Side-chain changes at a modelled nanobody interface with a DnaA-type domain

The target, a Sphingomonadales protein containing a C-terminal domain of the chromosomal replication initiator DnaA, was represented by this sequence: MLSGSRSHDHGRRKRRMRTLIPVEKLVDGASFMFGMLPEVITGRSRQARIFRARSSVALAARVAGYSYPQIGLQLGRDHKVIMNACDRAEEFYRKDPLFKRRCDMLIGMARNFQEAANDNDPAKENGSAAAGNECAAII

The binder began as this 114-residue nanobody: QVQLVESGGGLVQVGGSLRLSCVVSGSFSGLSRMGWYRQAPGKRREMVADILSPAFINYAGSVKGRFTISRDNAKKTSYLQMNNVKPEDTGVYYCRLDGRGDYWGQGTQVTVSS

The predicted pose of the binder on its target:
């Protein structure tokens, strides 16, 4: 009955892992945009404004390519909590223009970082060094 | 139990078009990511495109402007429209579903000939 094609099989192939923006950089971006210290965002408060900032980080990480369990490890939460945060963030994204703008900036940061980092793929020999830090000018 | 079945692969002329489909059977919940990856002989598997929603779509730089990913949640299907194909697009194309679990299809061969 367990016949599905599960990608986390134990005999994992040597495939190129795309470099993802560190979640701490997304937290730092949200810290700036929402006017909160990073530790407030990653902390345990359930206050609505703090939850909005935290959920923007969860959504941006999700869009960047993280799985729910991976985001949970980064934010110290169970993956089902992260799934809920992402669902709420998508609702905020549709209904709140300021939240949308803030999320779009975080998503843009991630895209720029990951494009720069992945252009350094040794197989391509593009000559770009560890240029993932060059996306910082967007903030 | 989740299974992914790719279709639409085959031989295509340089500059031509091809449409790949991936049908998901089983659970389909949350903000799931549907994606397409490809692997050429002797190369690592690489992301081509993925979609969380119409608002959140990513493309590899090498296919941006030429390929379009879309999804139909009612049919549990993702589509990869490949336009203006190039020889470097040759490879096995894999569908991926990333949600509660992480699942891959068996792959479909795309061969671009001159």
């Amino acid at each position: 009955m367990l016949s599905g094609s599960r990608s986390h099989d134990h005999g994992r192939r040597k495939r190129r892992m795309r470099t993802l923006i560190p979640v701490e950089k997304l937290v730092d971006g949200a810290s700036f945009m929402f006017g909160m210290l990073p530790e407030v965002i990653t902390g345990r408060s359930r206050q609505a404004r703090i939850f909005r900032a935290r959920s923007s980080v969860a959504l941006a990480a999700r869009v960047a390519g993280y799985s729910y369990p991976q985001i949970g490890l980064q934010l110290g939460r169970d993956h089902k909590v992260i799934m809920n945060a992402c669902d709420r963030a998508e609702e905020f994204y549709r209904k709140d223009p300021l939240f949308k703008r803030r999320c779009d900036m975080l998503i843009g940061m991630a895209r720029n970082f990951q494009e720069a980092a992945n252009d350094n793929d040794p197989a391509k020999e593009n000559g770009s060094a560890a240029a993932g830090n060059e996306c910082a000018a967007i903030i | 139990q989740v299974q992914l079945v790719e279709s639409g692969g085959g031989l295509v002329q340089v500059g031509g078009s091809l449409r790949l489909s991936c049908v998901v059977s089983g659970s389909f919940s949350g903000l799931s990511r549907m994606g397409w990856y490809r692997q050429a002989p002797g190369k690592r598997r690489e992301m081509v495109a993925d979609i969380l929603s119409p608002a959140f779509i990513n493309y590899a730089g090498s296919v941006k402007g030429r390929f379009t990913i879309s999804r139909d949640n009612a049919k549990k299907t993702s589509y990869l429209q490949m336009n203006n194909v190039k020889p470097e697009d040759t490879g096995v194309y894999y569908c991926r579903l990333d949600g509660r679990g992480d699942y891959w299809g068996q792959g479909t061969q795309v061969t671009v000939s001159s």

The site was largely helical, with hydrophobic Leu59, Val63, Tyr93 and Ile107 near Arg62 and a loop leading to Tyr68. Numbering is sequential along each chain and follows no antibody scheme. All structures and outcomes were predictions, untested by experiment.

The first mutant had tyrosine in place of Phe56 in CDR2 and glutamine in place of Asp98 in CDR3. Phe56 had covered the target's hydrophobic patch, and Asp98 had formed a salt bridge with its Arg62. The mutant came out far behind the starting design in the prediction. No reliable pose emerged, perhaps reflecting a buried hydroxyl, a lost charge pair or both.

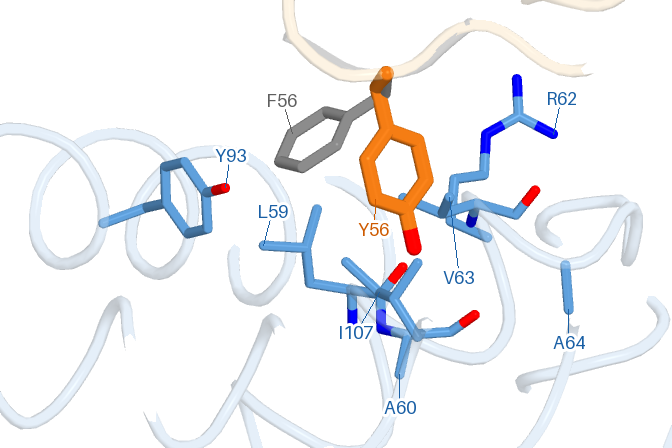
Tyrosine in place of Phe56 near target Leu59, Val63 and Tyr93, with the old side chain gray, the new one orange and target residues blue. Throughout, dashed lines are the polar contacts of just the one model drawn; the description keeps to bonds found in a majority of the models.

Glutamine in place of Asp98, the partner of target Arg62, was next combined with glutamate in place of Tyr103, a CDR3 residue without steady contacts. This pair came out behind. Its placement was uncertain, and removal of the salt bridge was a plausible cause.

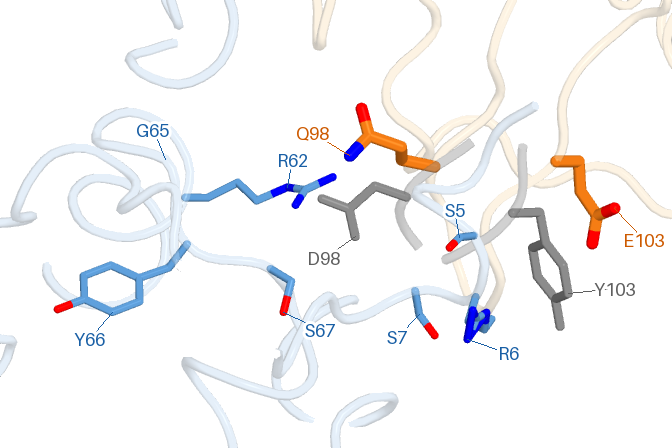
Glutamine in place of Asp98 and glutamate in place of Tyr103, with target Ser7 and Arg62.

Glycine in place of Ser32 in CDR1, which grazed target Arg62, accompanied serine in place of Asp102 in CDR3, which rested on target Ser7. The prediction put this mutant behind. It gave no dependable pose, and those modest contacts offered little explanation.

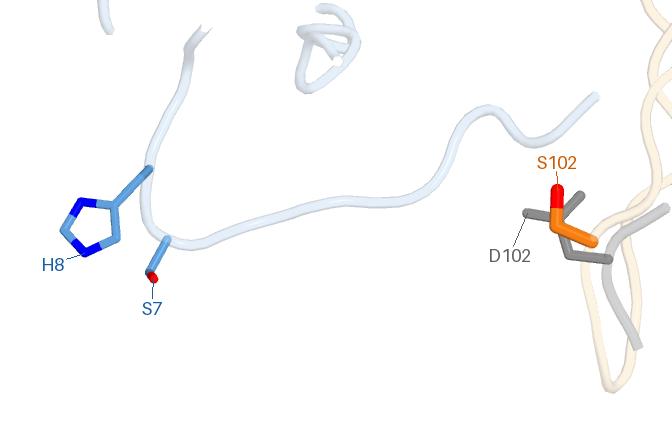
Serine in place of Asp102, near target Ser7 and His8.

Methionine in place of Phe56 and leucine in place of Asp102 altered the residues on the target's hydrophobic patch and Ser7, respectively. The result fell far behind, with no settled pose. A flexible chain may have filled the patch less well than a ring, although the mutations were not separated.

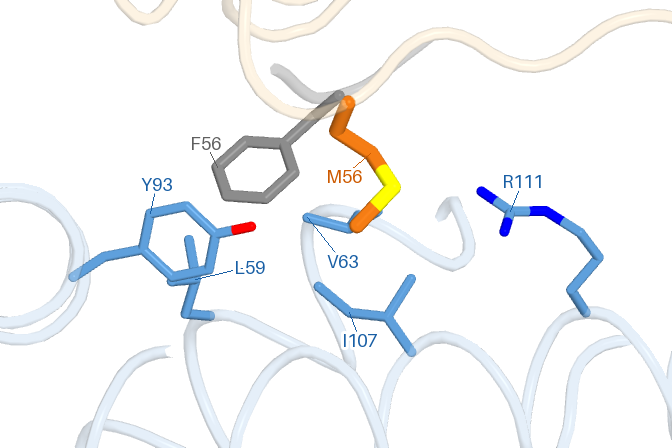
Methionine in place of Phe56, near target Leu59, Val63 and Ile107.

In CDR1, arginine was put in place of Leu31 and glutamine in place of Arg33. Leu31 had made backbone hydrogen bonds to target Arg62 and Tyr68, while Arg33 lay against target Gly65 and bonded to the backbone of the like-charged Arg62. The mutant came out ahead in the prediction and became the parent sequence, the basis for further mutation and comparison. In a shifted pose, Arg31 kept the backbone bonds, lay against target Tyr68 and Met83, and formed a salt bridge with Asp87. Gln33 made only light contact, and framework Tyr37 and Arg45 reached target Met17. Both the new charge pair and the relief of repulsion probably helped.

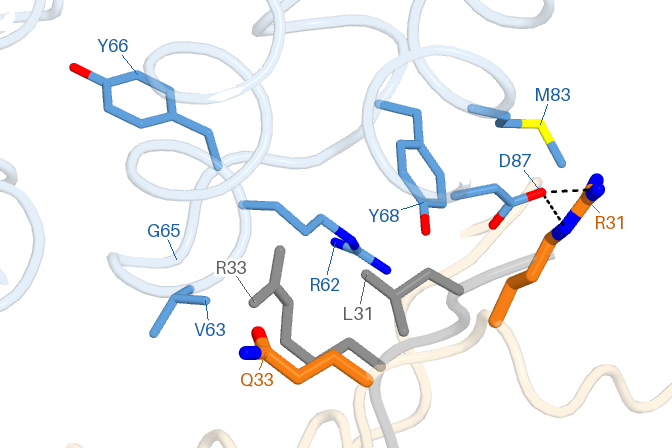
Arginine in place of Leu31 and glutamine in place of Arg33, with target Arg62, Tyr68, Met83 and Asp87.

Leucine then went in place of Arg31, the partner of target Asp87, with threonine in place of the lightly engaged Gln33. This left the mutant far behind the parent sequence. It could not be placed reliably, which suggested that a neutral residue at 33 was insufficient without the salt bridge.

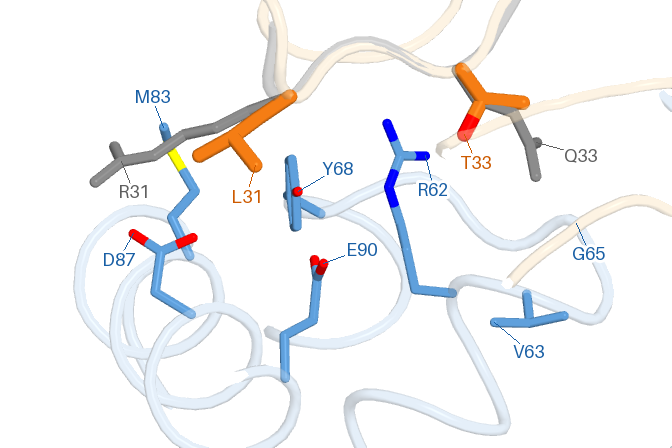
Leucine in place of Arg31 and threonine in place of Gln33, with target Arg62 and Asp87.

Aspartate in place of Ala55 in CDR2 and methionine in place of Arg100 in CDR3 changed residues that only brushed target Tyr93 and His79, respectively. The prediction placed the pair ahead, and both entered the parent sequence. Asp55 settled against Tyr93, Met100 met target Tyr68, Pro69 and His79, and binder Gly99 gained a main-chain hydrogen bond with Tyr68. Nonpolar methionine plausibly suited those rings, though either mutation could have contributed.

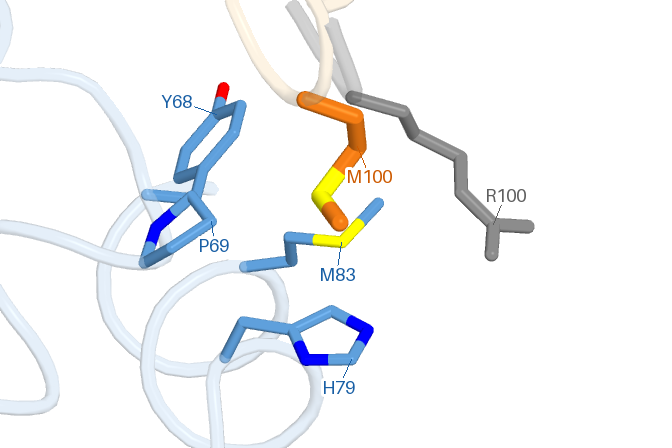
Methionine in place of Arg100, near target Tyr68, Pro69 and His79.

Another mutant carried valine in place of Arg31, which reached target Asp87, and leucine in place of Phe56 on the hydrophobic patch. It came out far behind and lacked a trustworthy pose. The shorter side chains probably gave up both charge pairing and packing.

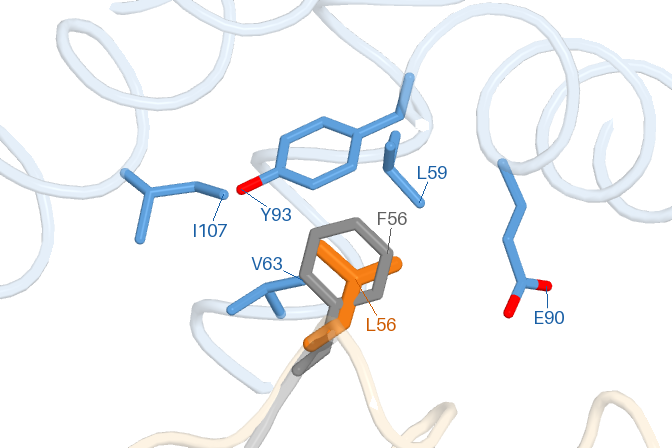
Leucine in place of Phe56, near target Leu59, Val63 and Tyr93.

Leucine was tested alone in place of Asp55, which lay against target Tyr93. The mutant came out behind in the prediction. Leu55 touched both Tyr93 and Arg94, but the pose shifted and binder Ile57 lost its backbone hydrogen bond to target Arg111. An acidic side chain may have better suited the neighborhood of positive Arg94.

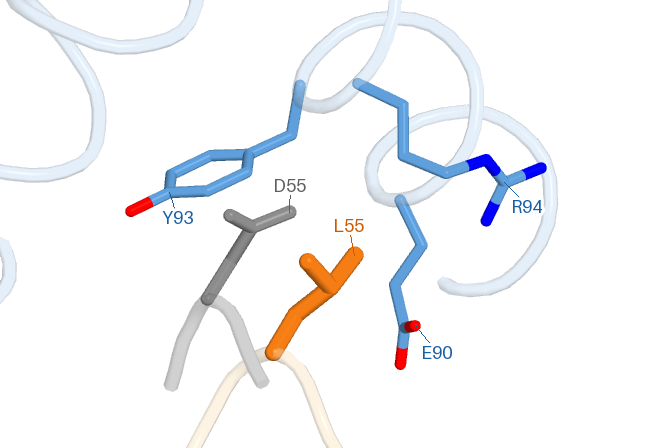
Leucine in place of Asp55, near target Tyr93 and Arg94.

Methionine in place of Phe56, on the hydrophobic patch, was paired with isoleucine in place of Gly99, whose backbone bonded to target Tyr68. Together they fell behind. Met56 did not reach target Ile107, Ile99 made only glancing contacts, and binder Met100 left Tyr68. The salt bridge from binder Asp50 to target Arg18 also disappeared, so the cost may have been spread across the interface.

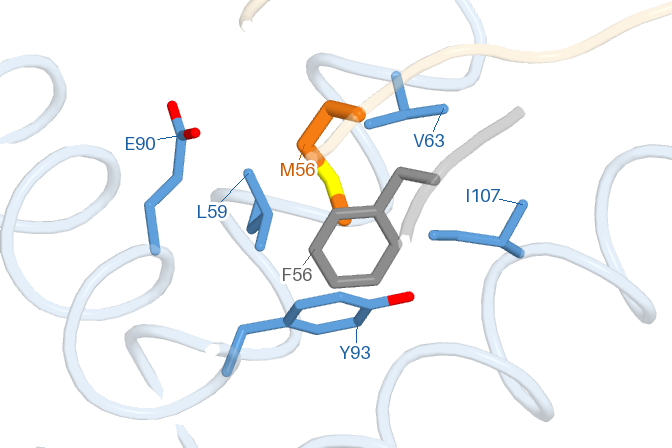
Methionine in place of Phe56, with target Val63, Tyr93 and Ile107.

Tryptophan alone was put in place of Phe56, which contacted target Leu59, Val63, Glu90, Tyr93 and Ile107. In the prediction it came out far behind. The larger ring touched the same residues in a shifted pose, so the contacts did not explain the loss, though it may have fitted the space poorly.

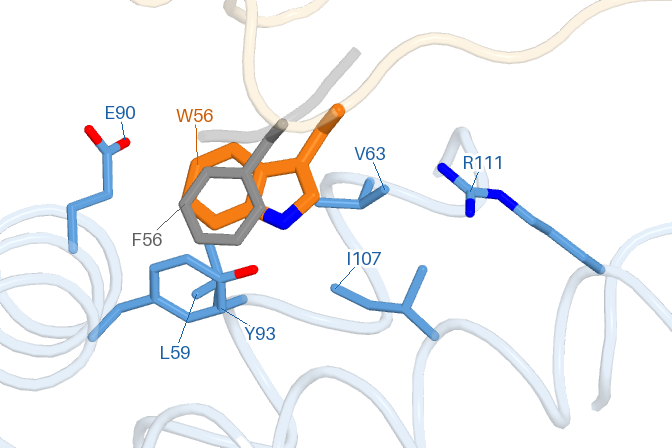
Tryptophan in place of Phe56, near target Leu59, Val63, Tyr93 and Ile107.

Leucine in place of Arg31 and arginine in place of Met100 restored starting residues where the parent sequence engaged target Asp87 and the Tyr68, Pro69 and His79 cluster. The double reversion landed far behind. Leu31 touched target Met83 and Asp87 without a salt bridge, and Arg100 merely grazed Met83. The lost charge pair and ring packing were the likely causes.

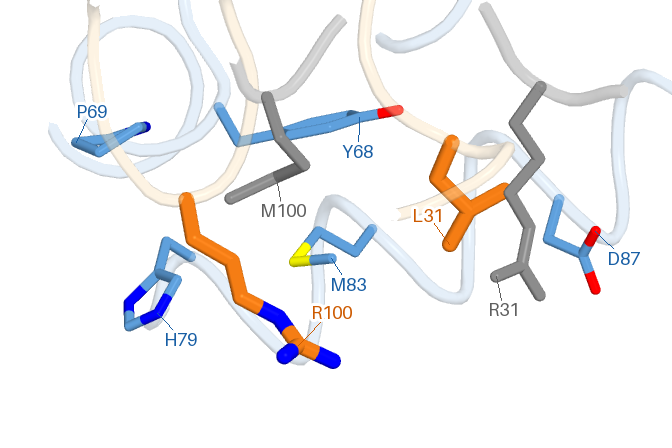
Leucine in place of Arg31 and arginine in place of Met100, with target Tyr68, His79 and Asp87.

Proline was introduced in place of Gly99, the CDR3 residue sharing a main-chain hydrogen bond with target Tyr68. This mutant came out ahead and became the parent sequence. Pro99 lost that bond and only skimmed target Arg62 and Tyr68, while binder Asp98 gained contact with target Ser67. Proline's restricted backbone may have held the loop in a favorable shape.

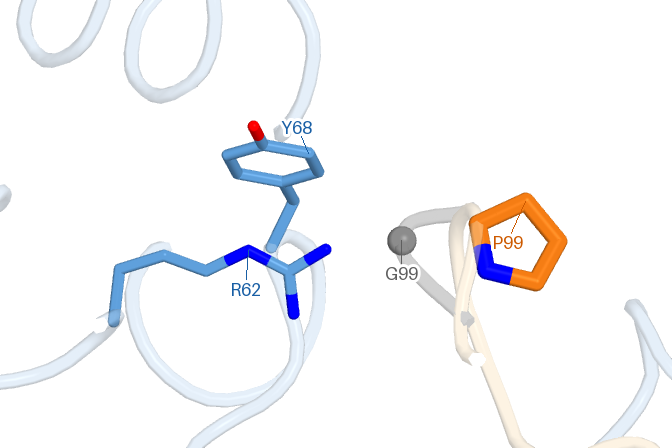
Proline in place of Gly99, near target Arg62 and Tyr68.

Isoleucine in place of Phe28, a CDR1 residue without stable contacts, accompanied glutamine in place of Leu52 in CDR2, which lay against target Arg62. The prediction left them far behind, with no convincing pose. A polar amide may have matched the arginine's hydrocarbon stem poorly.

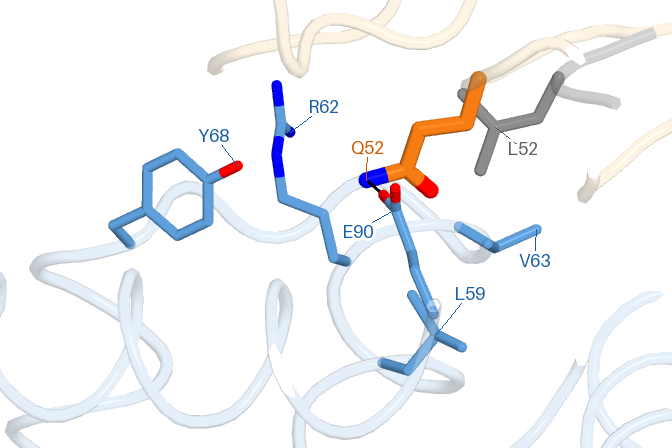
Glutamine in place of Leu52, near target Arg62 and Val63.

Aspartate went in place of Ser53 in CDR2, which brushed target Glu90, and phenylalanine in place of the unengaged Tyr103. This combination came out behind. Phe103 still had no steady partner, whereas Asp53 brought a negative charge close to Glu90, making repulsion the likelier explanation.

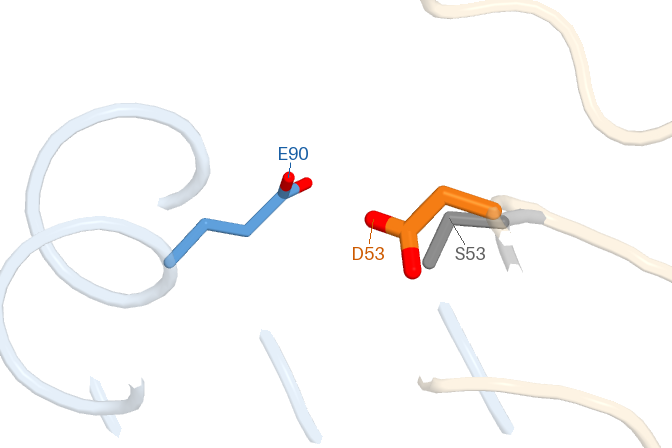
Aspartate in place of Ser53, beside target Glu90.

Isoleucine in place of the unengaged Phe28 was tried again, now with glutamate in place of Ser32, at the edge of target Arg62. The mutant came out about level, and the parent sequence was retained. Ile28 remained unengaged and Glu32 formed no salt bridge. This tolerance pointed to Gln52 as the probable cause of the earlier loss involving Ile28.

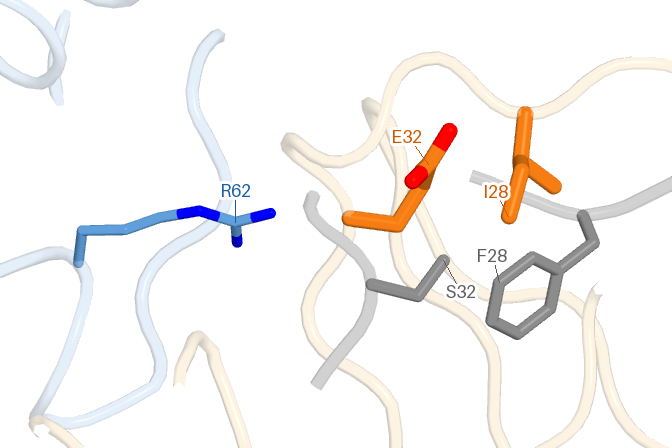
Glutamate in place of Ser32 and isoleucine in place of Phe28, with target Arg62.

Lysine in place of Arg31, which contacted target Arg62, Tyr68, Met83 and Asp87, was combined with asparagine in place of Ser53, near target Glu90. The pair finished behind in the prediction. Lys31 kept the salt bridge and Asn53 hydrogen-bonded to Glu90, but residue 31 no longer packed against Tyr68 or Met83. Arginine's broad, flat end apparently supplied more than charge.

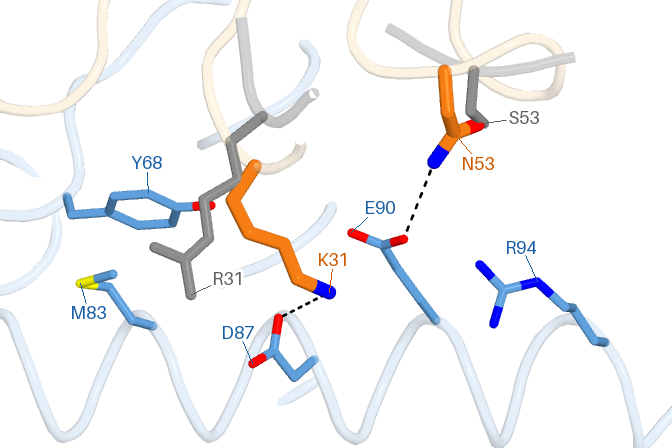
Lysine in place of Arg31 and asparagine in place of Ser53, with target Tyr68, Met83, Asp87 and Glu90.

Phenylalanine was put in place of Arg31, the partner of target Asp87, and leucine in place of Asn58 in CDR2, which hydrogen-bonded to target Arg111 and the Val63 backbone. The mutant came out far behind. It adopted a different pose, with Phe31 at target Arg111 and Glu115, and Leu58 at target Glu90 and Tyr93. The original polar contacts had probably helped to orient the nanobody.

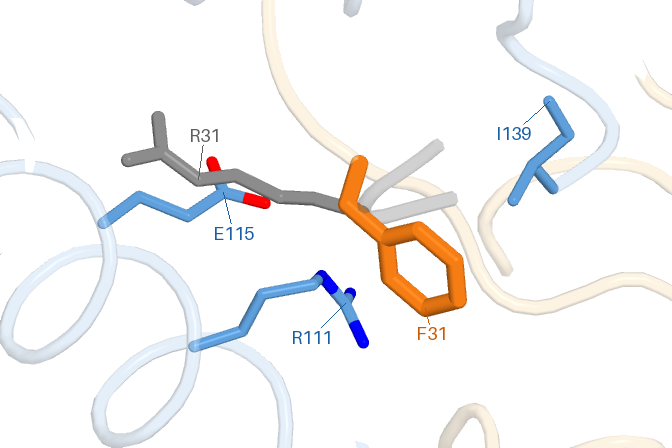
Phenylalanine in place of Arg31, with target Arg111 and Glu115.

The best design, far ahead of the start and with a confidently predicted interface, carried Arg31, Gln33, Asp55, Pro99 and Met100: QVQLVESGGGLVQVGGSLRLSCVVSGSFSGRSQMGWYRQAPGKRREMVADILSPDFINYAGSVKGRFTISRDNAKKTSYLQMNNVKPEDTGVYYCRLDPMGDYWGQGTQVTVSS

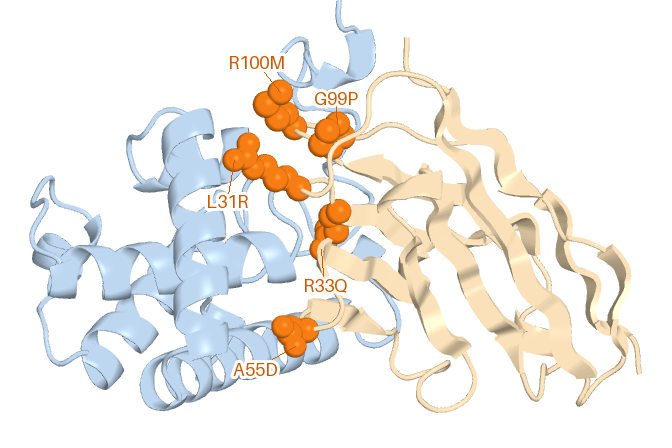
The final complex, with the target pale blue, the binder pale orange and the mutated side chains as orange spheres.

Against this target, the predictions favored a binder with arginine at 31, pairing with target Asp87 while covering Tyr68 and Met83, and phenylalanine at 56 on the hydrophobic patch. Around target Arg62 they favored acidic Asp98, nonpolar Leu52 and neutral Gln33, although these preferences were inferred from paired mutations. Asp55 suited the surface at target Tyr93, and rigid Pro99 with hydrophobic Met100 suited the region around target Tyr68. Binder Asp50, Asn58 and Lys64 added modelled polar links to target Arg18, Arg111 and Glu115, respectively. The predictions disfavored tryptophan at 56 and leucine at 55 and, less directly, other replacements of Phe56 or Arg31, loss of the Asn58 hydrogen bonds, and like charges close to target Arg62 or Glu90.